# Shaping an antibody against a DUF4920 domain-containing protein

The target, a DUF4920 domain-containing protein: MKKHLLPAAVALTLIVGSCTKNAETPQAIAQAPTEKVATYGDTITAEGAITAEKLPSLLASQDSAKAKVATNVLEVCQAKGCWMKVAVEGQEPMRVTFKNYGFFMPKDIVGKEVVFEGVALKDTISVEDQRHFAEDAGKSKEEIAAITKPKPSITFVASGVQVKEGEAKDN

The starting antibody Fv: VH: EVQLVQSGAEVKKPGESLKISCKGSGYTLLNSYIGWVRQMPGKGLEWMGIIDFVFDSARYSPSFQGQVTISADKSITTAYLQWSSLKASDTAMYYCARNRSDTHRDYWGQGTLVTVSS VL: DIVMTQTPLSSPVTLGQPASISCRSSQSLLYSEGYDRLSWLQQRPGQPPRLLIYDASNRLSGVPDRFSGSGAGTDFTLKISRVEAEDVGVYYCMQTVQMPWTFGGGTKVEIK

Predicted complex (target, then binder):
Amino acid sequence: MKKHLLPAAVALTLIVGSCTKNAETPQAIAQAPTEKVATYGDTITAEGAITAEKLPSLLASQDSAKAKVATNVLEVCQAKGCWMKVAVEGQEPMRVTFKNYGFFMPKDIVGKEVVFEGVALKDTISVEDQRHFAEDAGKSKEEIAAITKPKPSITFVASGVQVKEGEAKDN
Amino acid sequence: EVQLVQSGAEVKKPGESLKISCKGSGYTLLNSYIGWVRQMPGKGLEWMGIIDFVFDSARYSPSFQGQVTISADKSITTAYLQWSSLKASDTAMYYCARNRSDTHRDYWGQGTLVTVSS
Amino acid sequence: DIVMTQTPLSSPVTLGQPASISCRSSQSLLYSEGYDRLSWLQQRPGQPPRLLIYDASNRLSGVPDRFSGSGAGTDFTLKISRVEAEDVGVYYCMQTVQMPWTFGGGTKVEIK
């Protein structure tokens, strides 16, 4: 008996504004024969996705750029699912948030492959926000005090996300 | 530093249109939501709605749906609250506030007092 | 809509004494993972509101430790362990579990 491959969030509602469950409407997508995917937000395809380390070149002459990215999930907001951190080869992880507070990630997707589409942004993380992130990560007071300058960063606001569900992973 | 500066106080008559602004400056405003909050004289706070700068997409409290328009101009990091026809009951202080999904810090504008009287 | 009820409406407090503010919601504010989506805001006279406490009990960075939040489900409390002159103002609870986001009616803290 085949299991339904798309998560069905039952409450198709406007309950948004704190990292609650994402949009409740199941979205059917054309699927590869061997993989299950779960879709959140707008329906997207995996075709033409780039790796995240290519985003700086897209932003070389502009502050924002449309992009579709494939990578792995490293962290998800445990309170809300309203942000995730994703892998960037050879660089620090990238923070991803979601369009118009309209959908969120399940908390149990760490280690899974993800494709997302939306807008990459040049961002600057304030000293206060960097210190907040360091506190949440359990850094020492000395490490936190050493954060004294704003940090240039690339962030991403996704309008649609696919999470690959079909493969067992230990981490 | 992130700052939100709202347009100045307004004195209007019923039936007039009005558009007030909330201009942001500082880091990370494009990846932000701007919310609008009403405070009627001597009363508490009421959430009106939010707007996403990246997608220029607003969501409203049902009580304000169709009563106001929330919009944004990302090129100048400014959000707007607009009435097509003011009522005396629109007399209130209006605040804008910024947040991000991945931080807990809020920033608030100084407020815009709107007075609607005949 | 989730109705938020605060008590007391006014809390005159002797300087240096504790204050306690109650907030009750018409529905559980519990998020599916055990987090309660309840915030506490402070509005000093003539100023915009500011966030003090998020998710029922987490103090925002820079908020004095004399402020503490507690509670779960439908019943929440903000405590000020020793009220100072700068704590005068109106305090609001706010739920963000579902839209529309709603506030309590406010509690005025004043020095007596």

At the site, the heavy-chain loops cover target strands bearing T97, V119 and V157, a loop bearing N100 and Y101, and a helix bearing D129 and H132. The light-chain CDR1 meets target A79 and K80. Numbering is sequential along each chain and follows no antibody scheme. All structures and binding outcomes here are computed, not measured.

## 1. Heavy-chain F55D and D102Q

Does predicted binding rise after heavy-chain F55D and D102Q? No, it falls sharply.

In the incumbent, our best design so far, heavy-chain F55 in CDR2 rests against target K99, V119, V157 and S159, while heavy-chain D102 in CDR3 meets target W83 and T97. A charge probably suits those valines poorly, but the variant has no reliable pose, and neither substitution can be blamed alone.

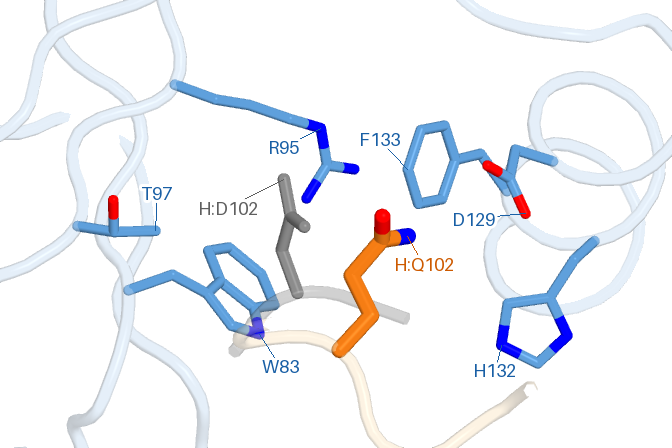
Heavy-chain D102Q laid onto the earlier pose, old side chain gray and new orange, with target W83, R95, T97 and F133 in blue. Only one of the repeated predictions is pictured each time, with dashes for its possible hydrogen bonds; some don't hold up in repeat predictions, and the text doesn't count them.

## 2. Heavy-chain D102N, light-chain E33D and R37H

Does heavy-chain D102N with light-chain E33D and R37H improve binding, or is it a liability? It's a serious predicted liability.

Asparagine keeps the size of heavy-chain D102 but drops its charge. In light-chain CDR1, E33D shortens a side chain that forms a salt bridge with target K107, and R37H may ease repulsion from target K80. No dependable pose emerges to separate these effects.

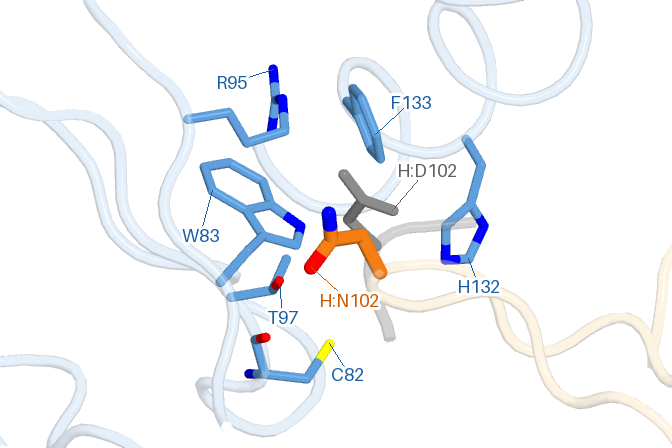
Heavy-chain D102N with target C82, W83, R95 and T97.

## 3. Light-chain M99S and W101R

How do light-chain M99S and W101R look for binding? Poor; predicted binding deteriorates badly.

In light-chain CDR3, M99 has no consistent partner, but W101 lies against target Y101. Trading that aromatic surface for a charge may be costly, though the paired change and an uncertain pose leave the cause open.

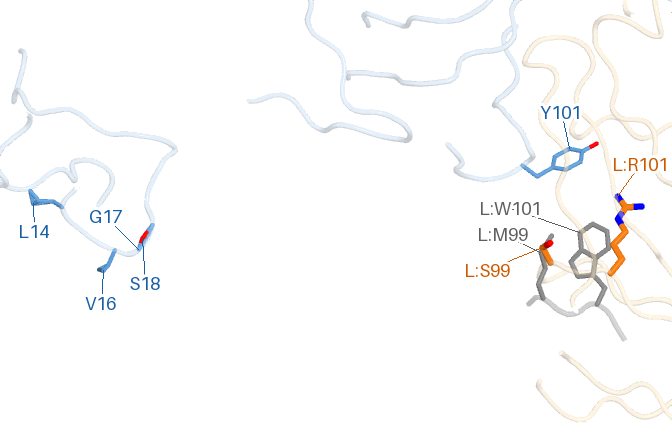
Light-chain W101R and M99S with target L14, V16, G17, S18 and Y101.

## 4. Heavy-chain F55Y

Relative to the incumbent, would heavy-chain F55Y be expected to raise or lower binding? Raise it, most likely.

The pose shifts, but the ring keeps its place against target K99, V119, V157 and S159, and the residue adds a hydrogen bond to the V157 backbone. Tyrosine seems to suit a strand offering both nonpolar side chains and an available backbone partner. This variant becomes the incumbent.

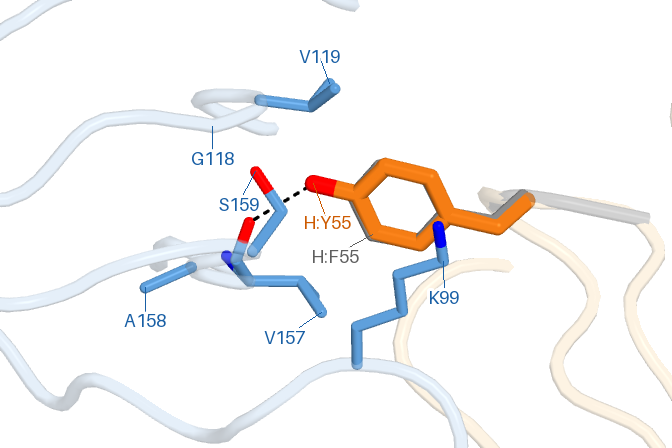
Heavy-chain F55Y with target K99, V119, V157 and S159.

## 5. Heavy-chain S57G and light-chain S32M

What do heavy-chain S57G and light-chain S32M mean for target engagement? Weaker engagement is predicted.

Heavy-chain S57 in CDR2 hydrogen-bonds to target N100, and light-chain S32 in CDR1 to target K107 and the A79 backbone. Neither replacement holds a contact, and in the shifted pose heavy-chain D52 and R59 lose backbone bonds to target N100 and Y101. These polar links plausibly help seat the antibody.

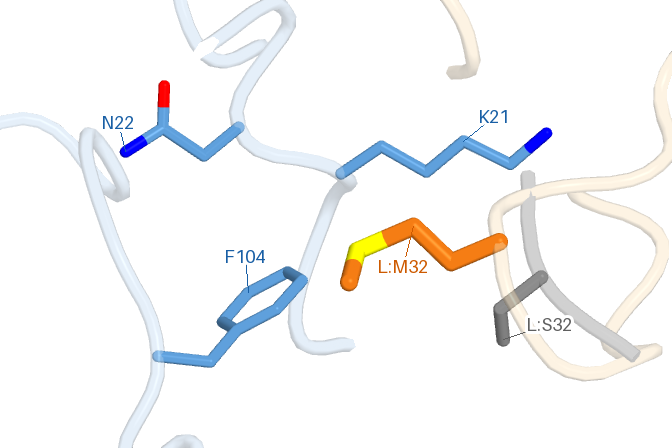
Light-chain S32M with target K21, N22 and F104, the old binder laid onto the new pose.

## 6. Heavy-chain Y33K, D102G and R105Y

Is the heavy-chain Y33K, D102G and R105Y variant better, worse or the same as the incumbent? Far worse, by prediction.

Heavy-chain Y33 in CDR1 bonds to the target F98 backbone and lies against target N100 and Y101. In the incumbent, heavy-chain D102 and R105 form salt bridges with target R95 and E128, respectively. The ring at 33 and both bridging charges go together, and no credible pose remains to tell us which matters most.

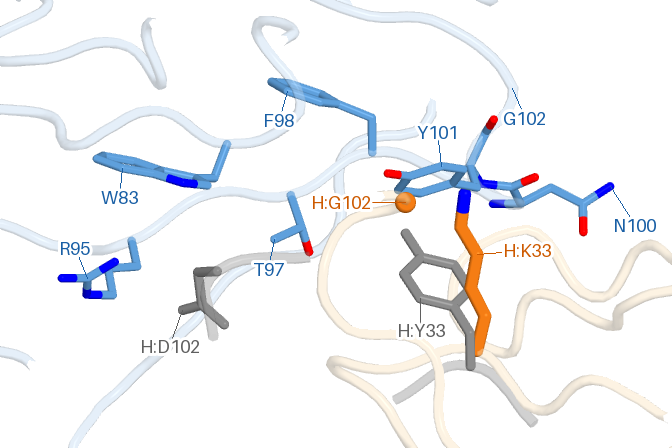
Heavy-chain Y33K and D102G laid onto the earlier pose, with target W83, R95, F98, N100 and Y101.

## 7. Heavy-chain D102E

Does predicted binding rise after heavy-chain D102E alone? No, it falls steeply.

Glutamate keeps the charge and adds just one methylene, yet the complex has no trustworthy pose. We can infer that charge alone is insufficient beside target W83 and R95, and that reach matters.

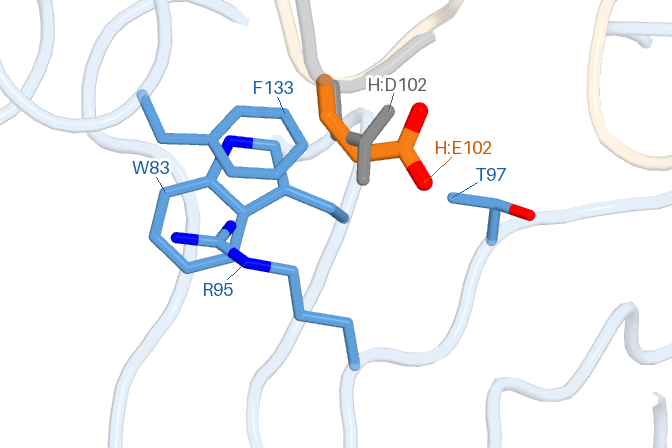
Heavy-chain D102E with target W83, R95, T97 and F133.

## 8. Heavy-chain S101G and R105L

Do heavy-chain S101G and R105L improve binding, or are they a liability? They're a predicted liability.

Heavy-chain S101 in CDR3 nestles against target C82, T97 and Y101; glycine only grazes C82 and Y101. Leucine gives up the salt bridge to target E128. As the pose moves, heavy-chain D102 also loses its bridge to target R95, and a new one between heavy-chain R100 and target D129 apparently cannot compensate.

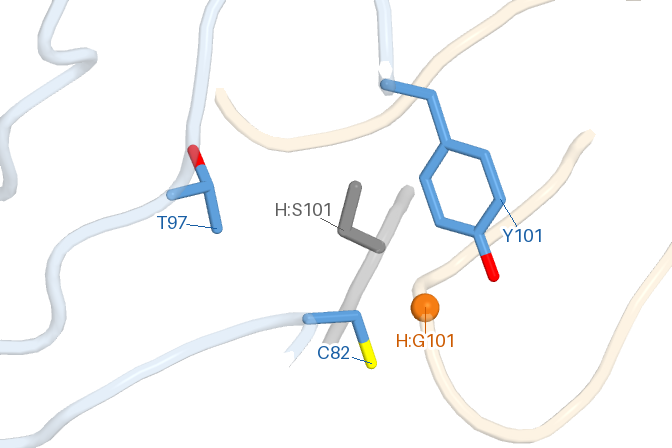
Heavy-chain S101G with target C82, T97 and Y101.

## 9. Heavy-chain T103I, light-chain D36N and R37L

How does heavy-chain T103I with light-chain D36N and R37L look? Promising: predicted binding improves.

In an adjusted pose, heavy-chain I103 in CDR3 keeps threonine's contacts with target D129 and F133 and adds H132. Light-chain L37 settles against target K80, which arginine only brushed, while light-chain position 36 still has no steady partner. Better nonpolar packing and less charge repulsion may both contribute. All three substitutions are carried forward.

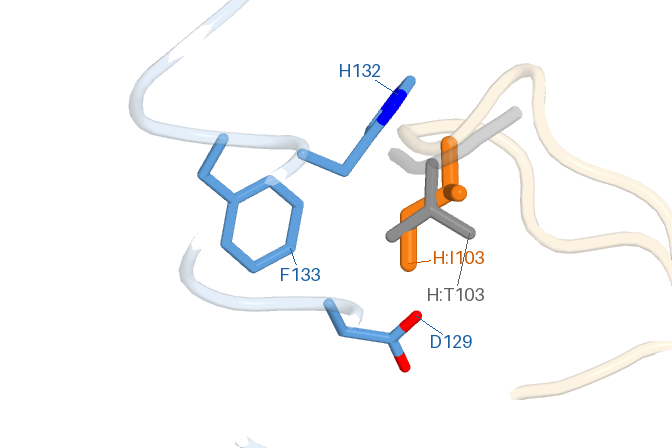
Heavy-chain T103I with target D129, H132 and F133.

## 10. Heavy-chain L29E and D102F

What follows for target engagement from heavy-chain L29E and D102F? Much weaker engagement is expected.

Heavy-chain D102 touches target W83 and F133 and pairs with R95; phenylalanine keeps none of this in the altered pose. Heavy-chain position 29 in CDR1, previously unengaged, now reaches target D123, I125 and S126 but brings negative charge near D129. Either the lost pairing or that repulsion could contribute.

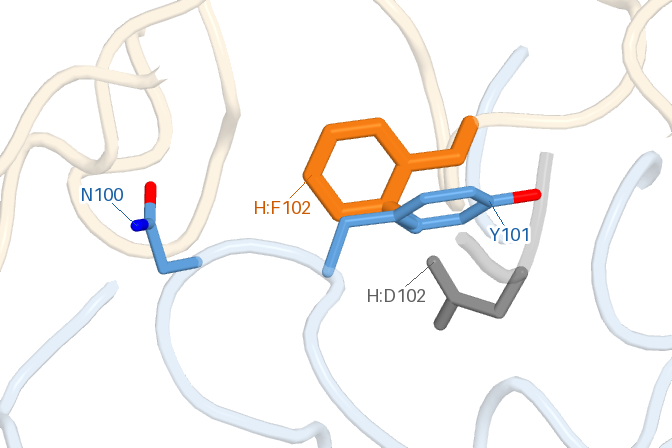
Heavy-chain D102F with target N100 and Y101, the old binder laid onto the new pose.

## 11. Heavy-chain D102W

Would heavy-chain D102W be expected to raise or lower binding? Lower it, and by a wide margin.

Tryptophan does lie against target W83, R95 and T97, but it cannot form the salt bridge. The pose shifts, parting heavy-chain I103 from target H132 and breaking the bond from heavy-chain T28 to target D129. Bulk seems a poor replacement for a compact, well-placed charge.

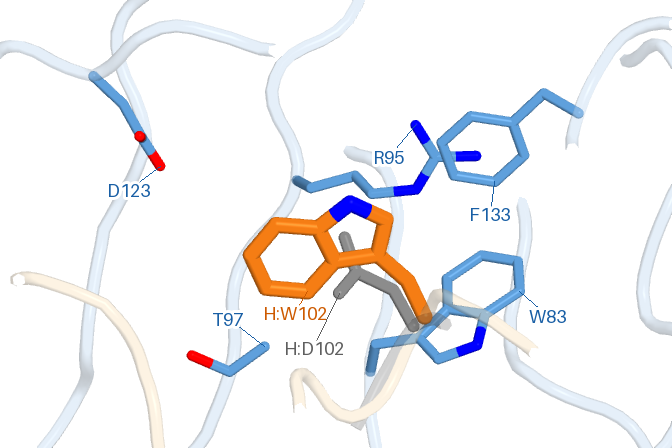
Heavy-chain D102W with target W83, R95, T97 and F133, the old binder laid onto the new pose.

## 12. Light-chain S32L and S61D

Is the light-chain S32L and S61D variant better, worse or the same? Much worse in predicted binding.

Light-chain S61 in CDR2 hydrogen-bonds to target E135, whereas aspartate sets one negative charge beside another. Light-chain position 32 only skims the target before and after. Repulsion is a reasonable suspect, though it is not isolated, and the pose and heavy-chain contacts change too.

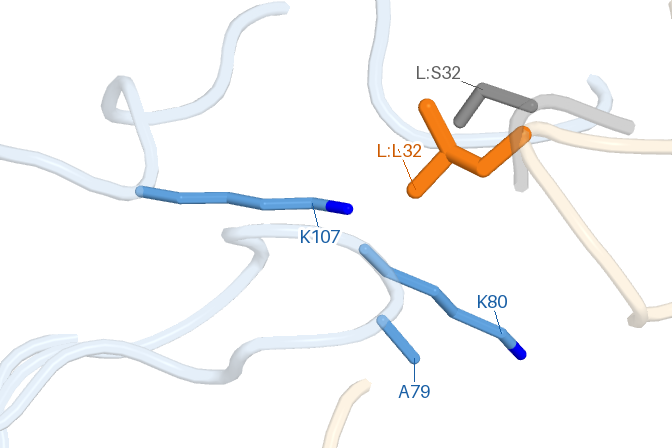
Light-chain S32L with target A79, K80 and K107, the old binder laid onto the new pose.

## 13. Heavy-chain Y33F and light-chain W101Y

Does predicted binding rise after heavy-chain Y33F and light-chain W101Y? No, it stays roughly flat.

In a shifted pose, heavy-chain F33 loses backbone hydrogen bonds to target F98 and Y101 but still rests on target N100 and Y101. The smaller light-chain ring only just reaches target Y101. This suggests that the ring at heavy-chain 33 matters more than its hydroxyl. The incumbent stays.

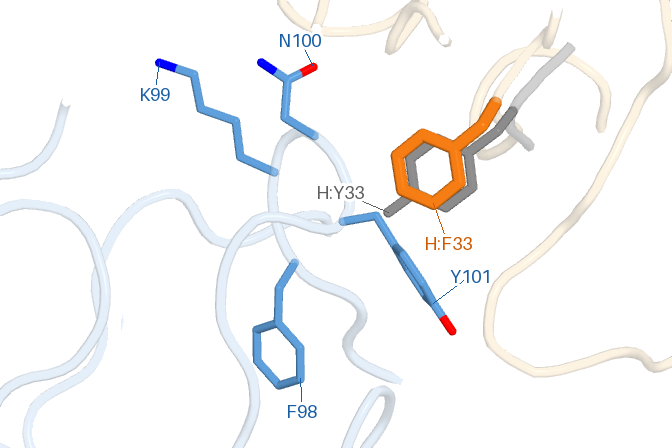
Heavy-chain Y33F with target F98, K99, N100 and Y101.

## 14. Heavy-chain N31S and V54A

Do heavy-chain N31S and V54A improve binding, or are they a liability? They improve predicted binding.

Heavy-chain S31 in CDR1 trades contacts with target T97 and L121 for hydrogen bonds to D123 and T155. Heavy-chain A54 in CDR2 releases target V119 and L121 but keeps V157. The pose shifts, and heavy-chain T28, L29 and S101 gain hydrogen bonds to target S126, D123 and C82, respectively. Smaller side chains may let the loops seat better. Both join the incumbent.

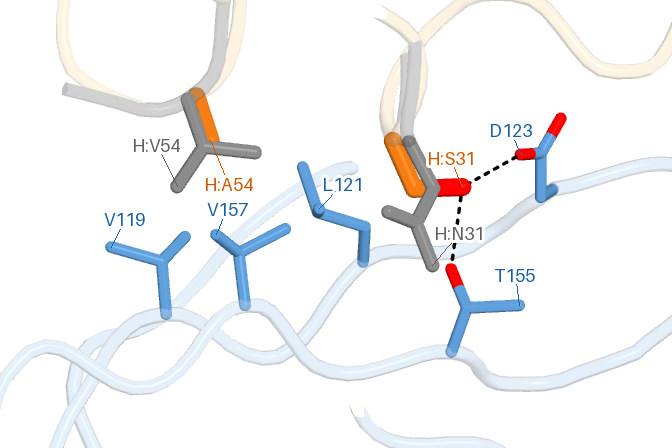
Heavy-chain N31S and V54A with target L121, D123, T155 and V157, the old binder laid onto the new pose.

## 15. Heavy-chain D102E in the current incumbent

How does heavy-chain D102E look in this setting? Poor; predicted binding deteriorates.

Glutamate retains the contacts with target W83 and F133 and even the salt bridge to R95. But the pose moves, and heavy-chain T28 loses hydrogen bonds to target T124, S126 and D129. Accommodating the extra length probably costs contacts elsewhere.

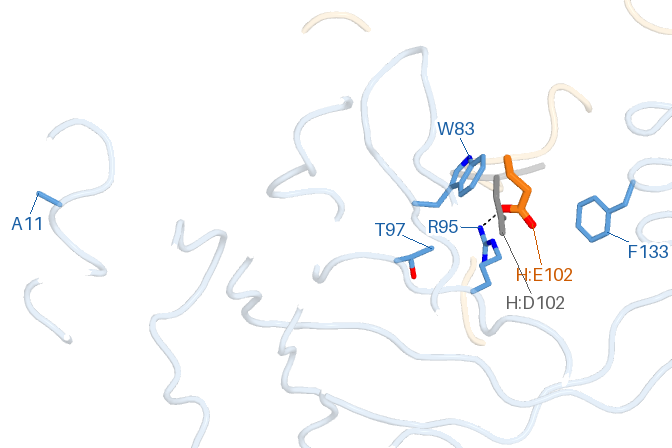
Heavy-chain D102E with target W83, R95, T97 and F133.

## 16. Heavy-chain D52A and S57N

Would heavy-chain D52A and S57N be expected to raise or lower binding? Neither; they would likely leave it about unchanged.

Both original CDR2 residues hydrogen-bond to target N100. After a shift in pose, both replacements do so through their own backbones, and heavy-chain N57 also bonds to target K99. Heavy-chain S31 loses its bond to target T155, so gains and losses may cancel. The incumbent stays.

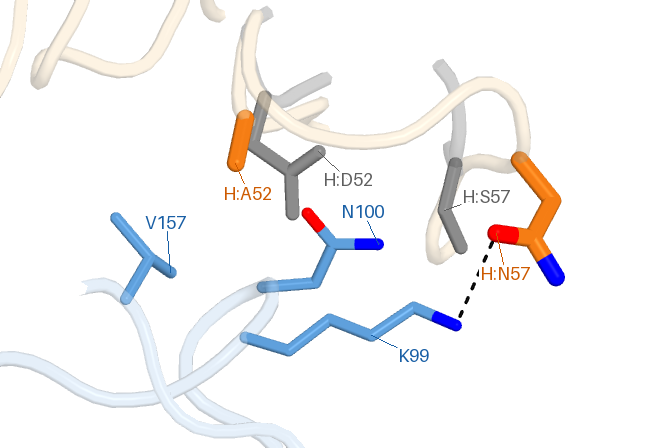
Heavy-chain S57N and D52A with target K99, N100 and V157.

## What this target wants

The best design is variant 14, predicted to bind far better than the start. It carries heavy-chain N31S, V54A, F55Y and T103I, with light-chain D36N and R37L.

Its sequence: VH: EVQLVQSGAEVKKPGESLKISCKGSGYTLLSSYIGWVRQMPGKGLEWMGIIDFAYDSARYSPSFQGQVTISADKSITTAYLQWSSLKASDTAMYYCARNRSDIHRDYWGQGTLVTVSS VL: DIVMTQTPLSSPVTLGQPASISCRSSQSLLYSEGYNLLSWLQQRPGQPPRLLIYDASNRLSGVPDRFSGSGAGTDFTLKISRVEAEDVGVYYCMQTVQMPWTFGGGTKVEIK

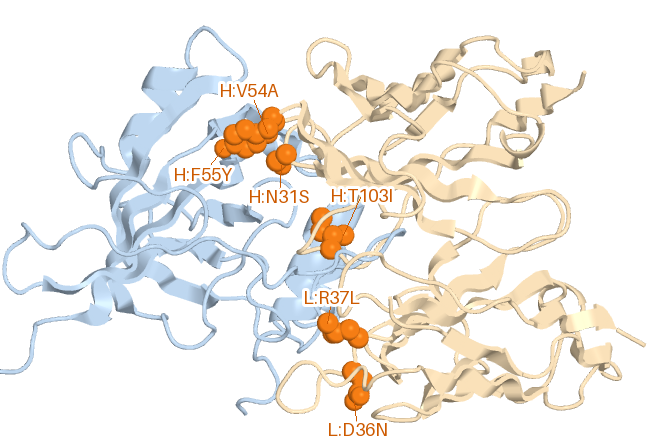
The final complex, target pale blue and binder pale orange, with side chains that differ from the start as orange spheres.

The predictions most clearly favor a short acid, aspartate, at heavy-chain 102 beside target R95 and W83, and tyrosine at heavy-chain 55 for packing and backbone bonding around target V157.

On the less direct evidence of combined substitutions, they favor small residues at heavy-chain 31 and 54, nonpolar ones at heavy-chain 103 and light-chain 37, and aromatic rings at heavy-chain 33 and light-chain 101 around target Y101. They also favor keeping hydrogen-bonding side chains at heavy-chain 57 and 101 and light-chain 32 and 61.

They argue against lengthening or enlarging heavy-chain 102 and, more tentatively, against replacing interface rings with charges, stripping contacting serines to glycine, or placing acids near target D129 and E135.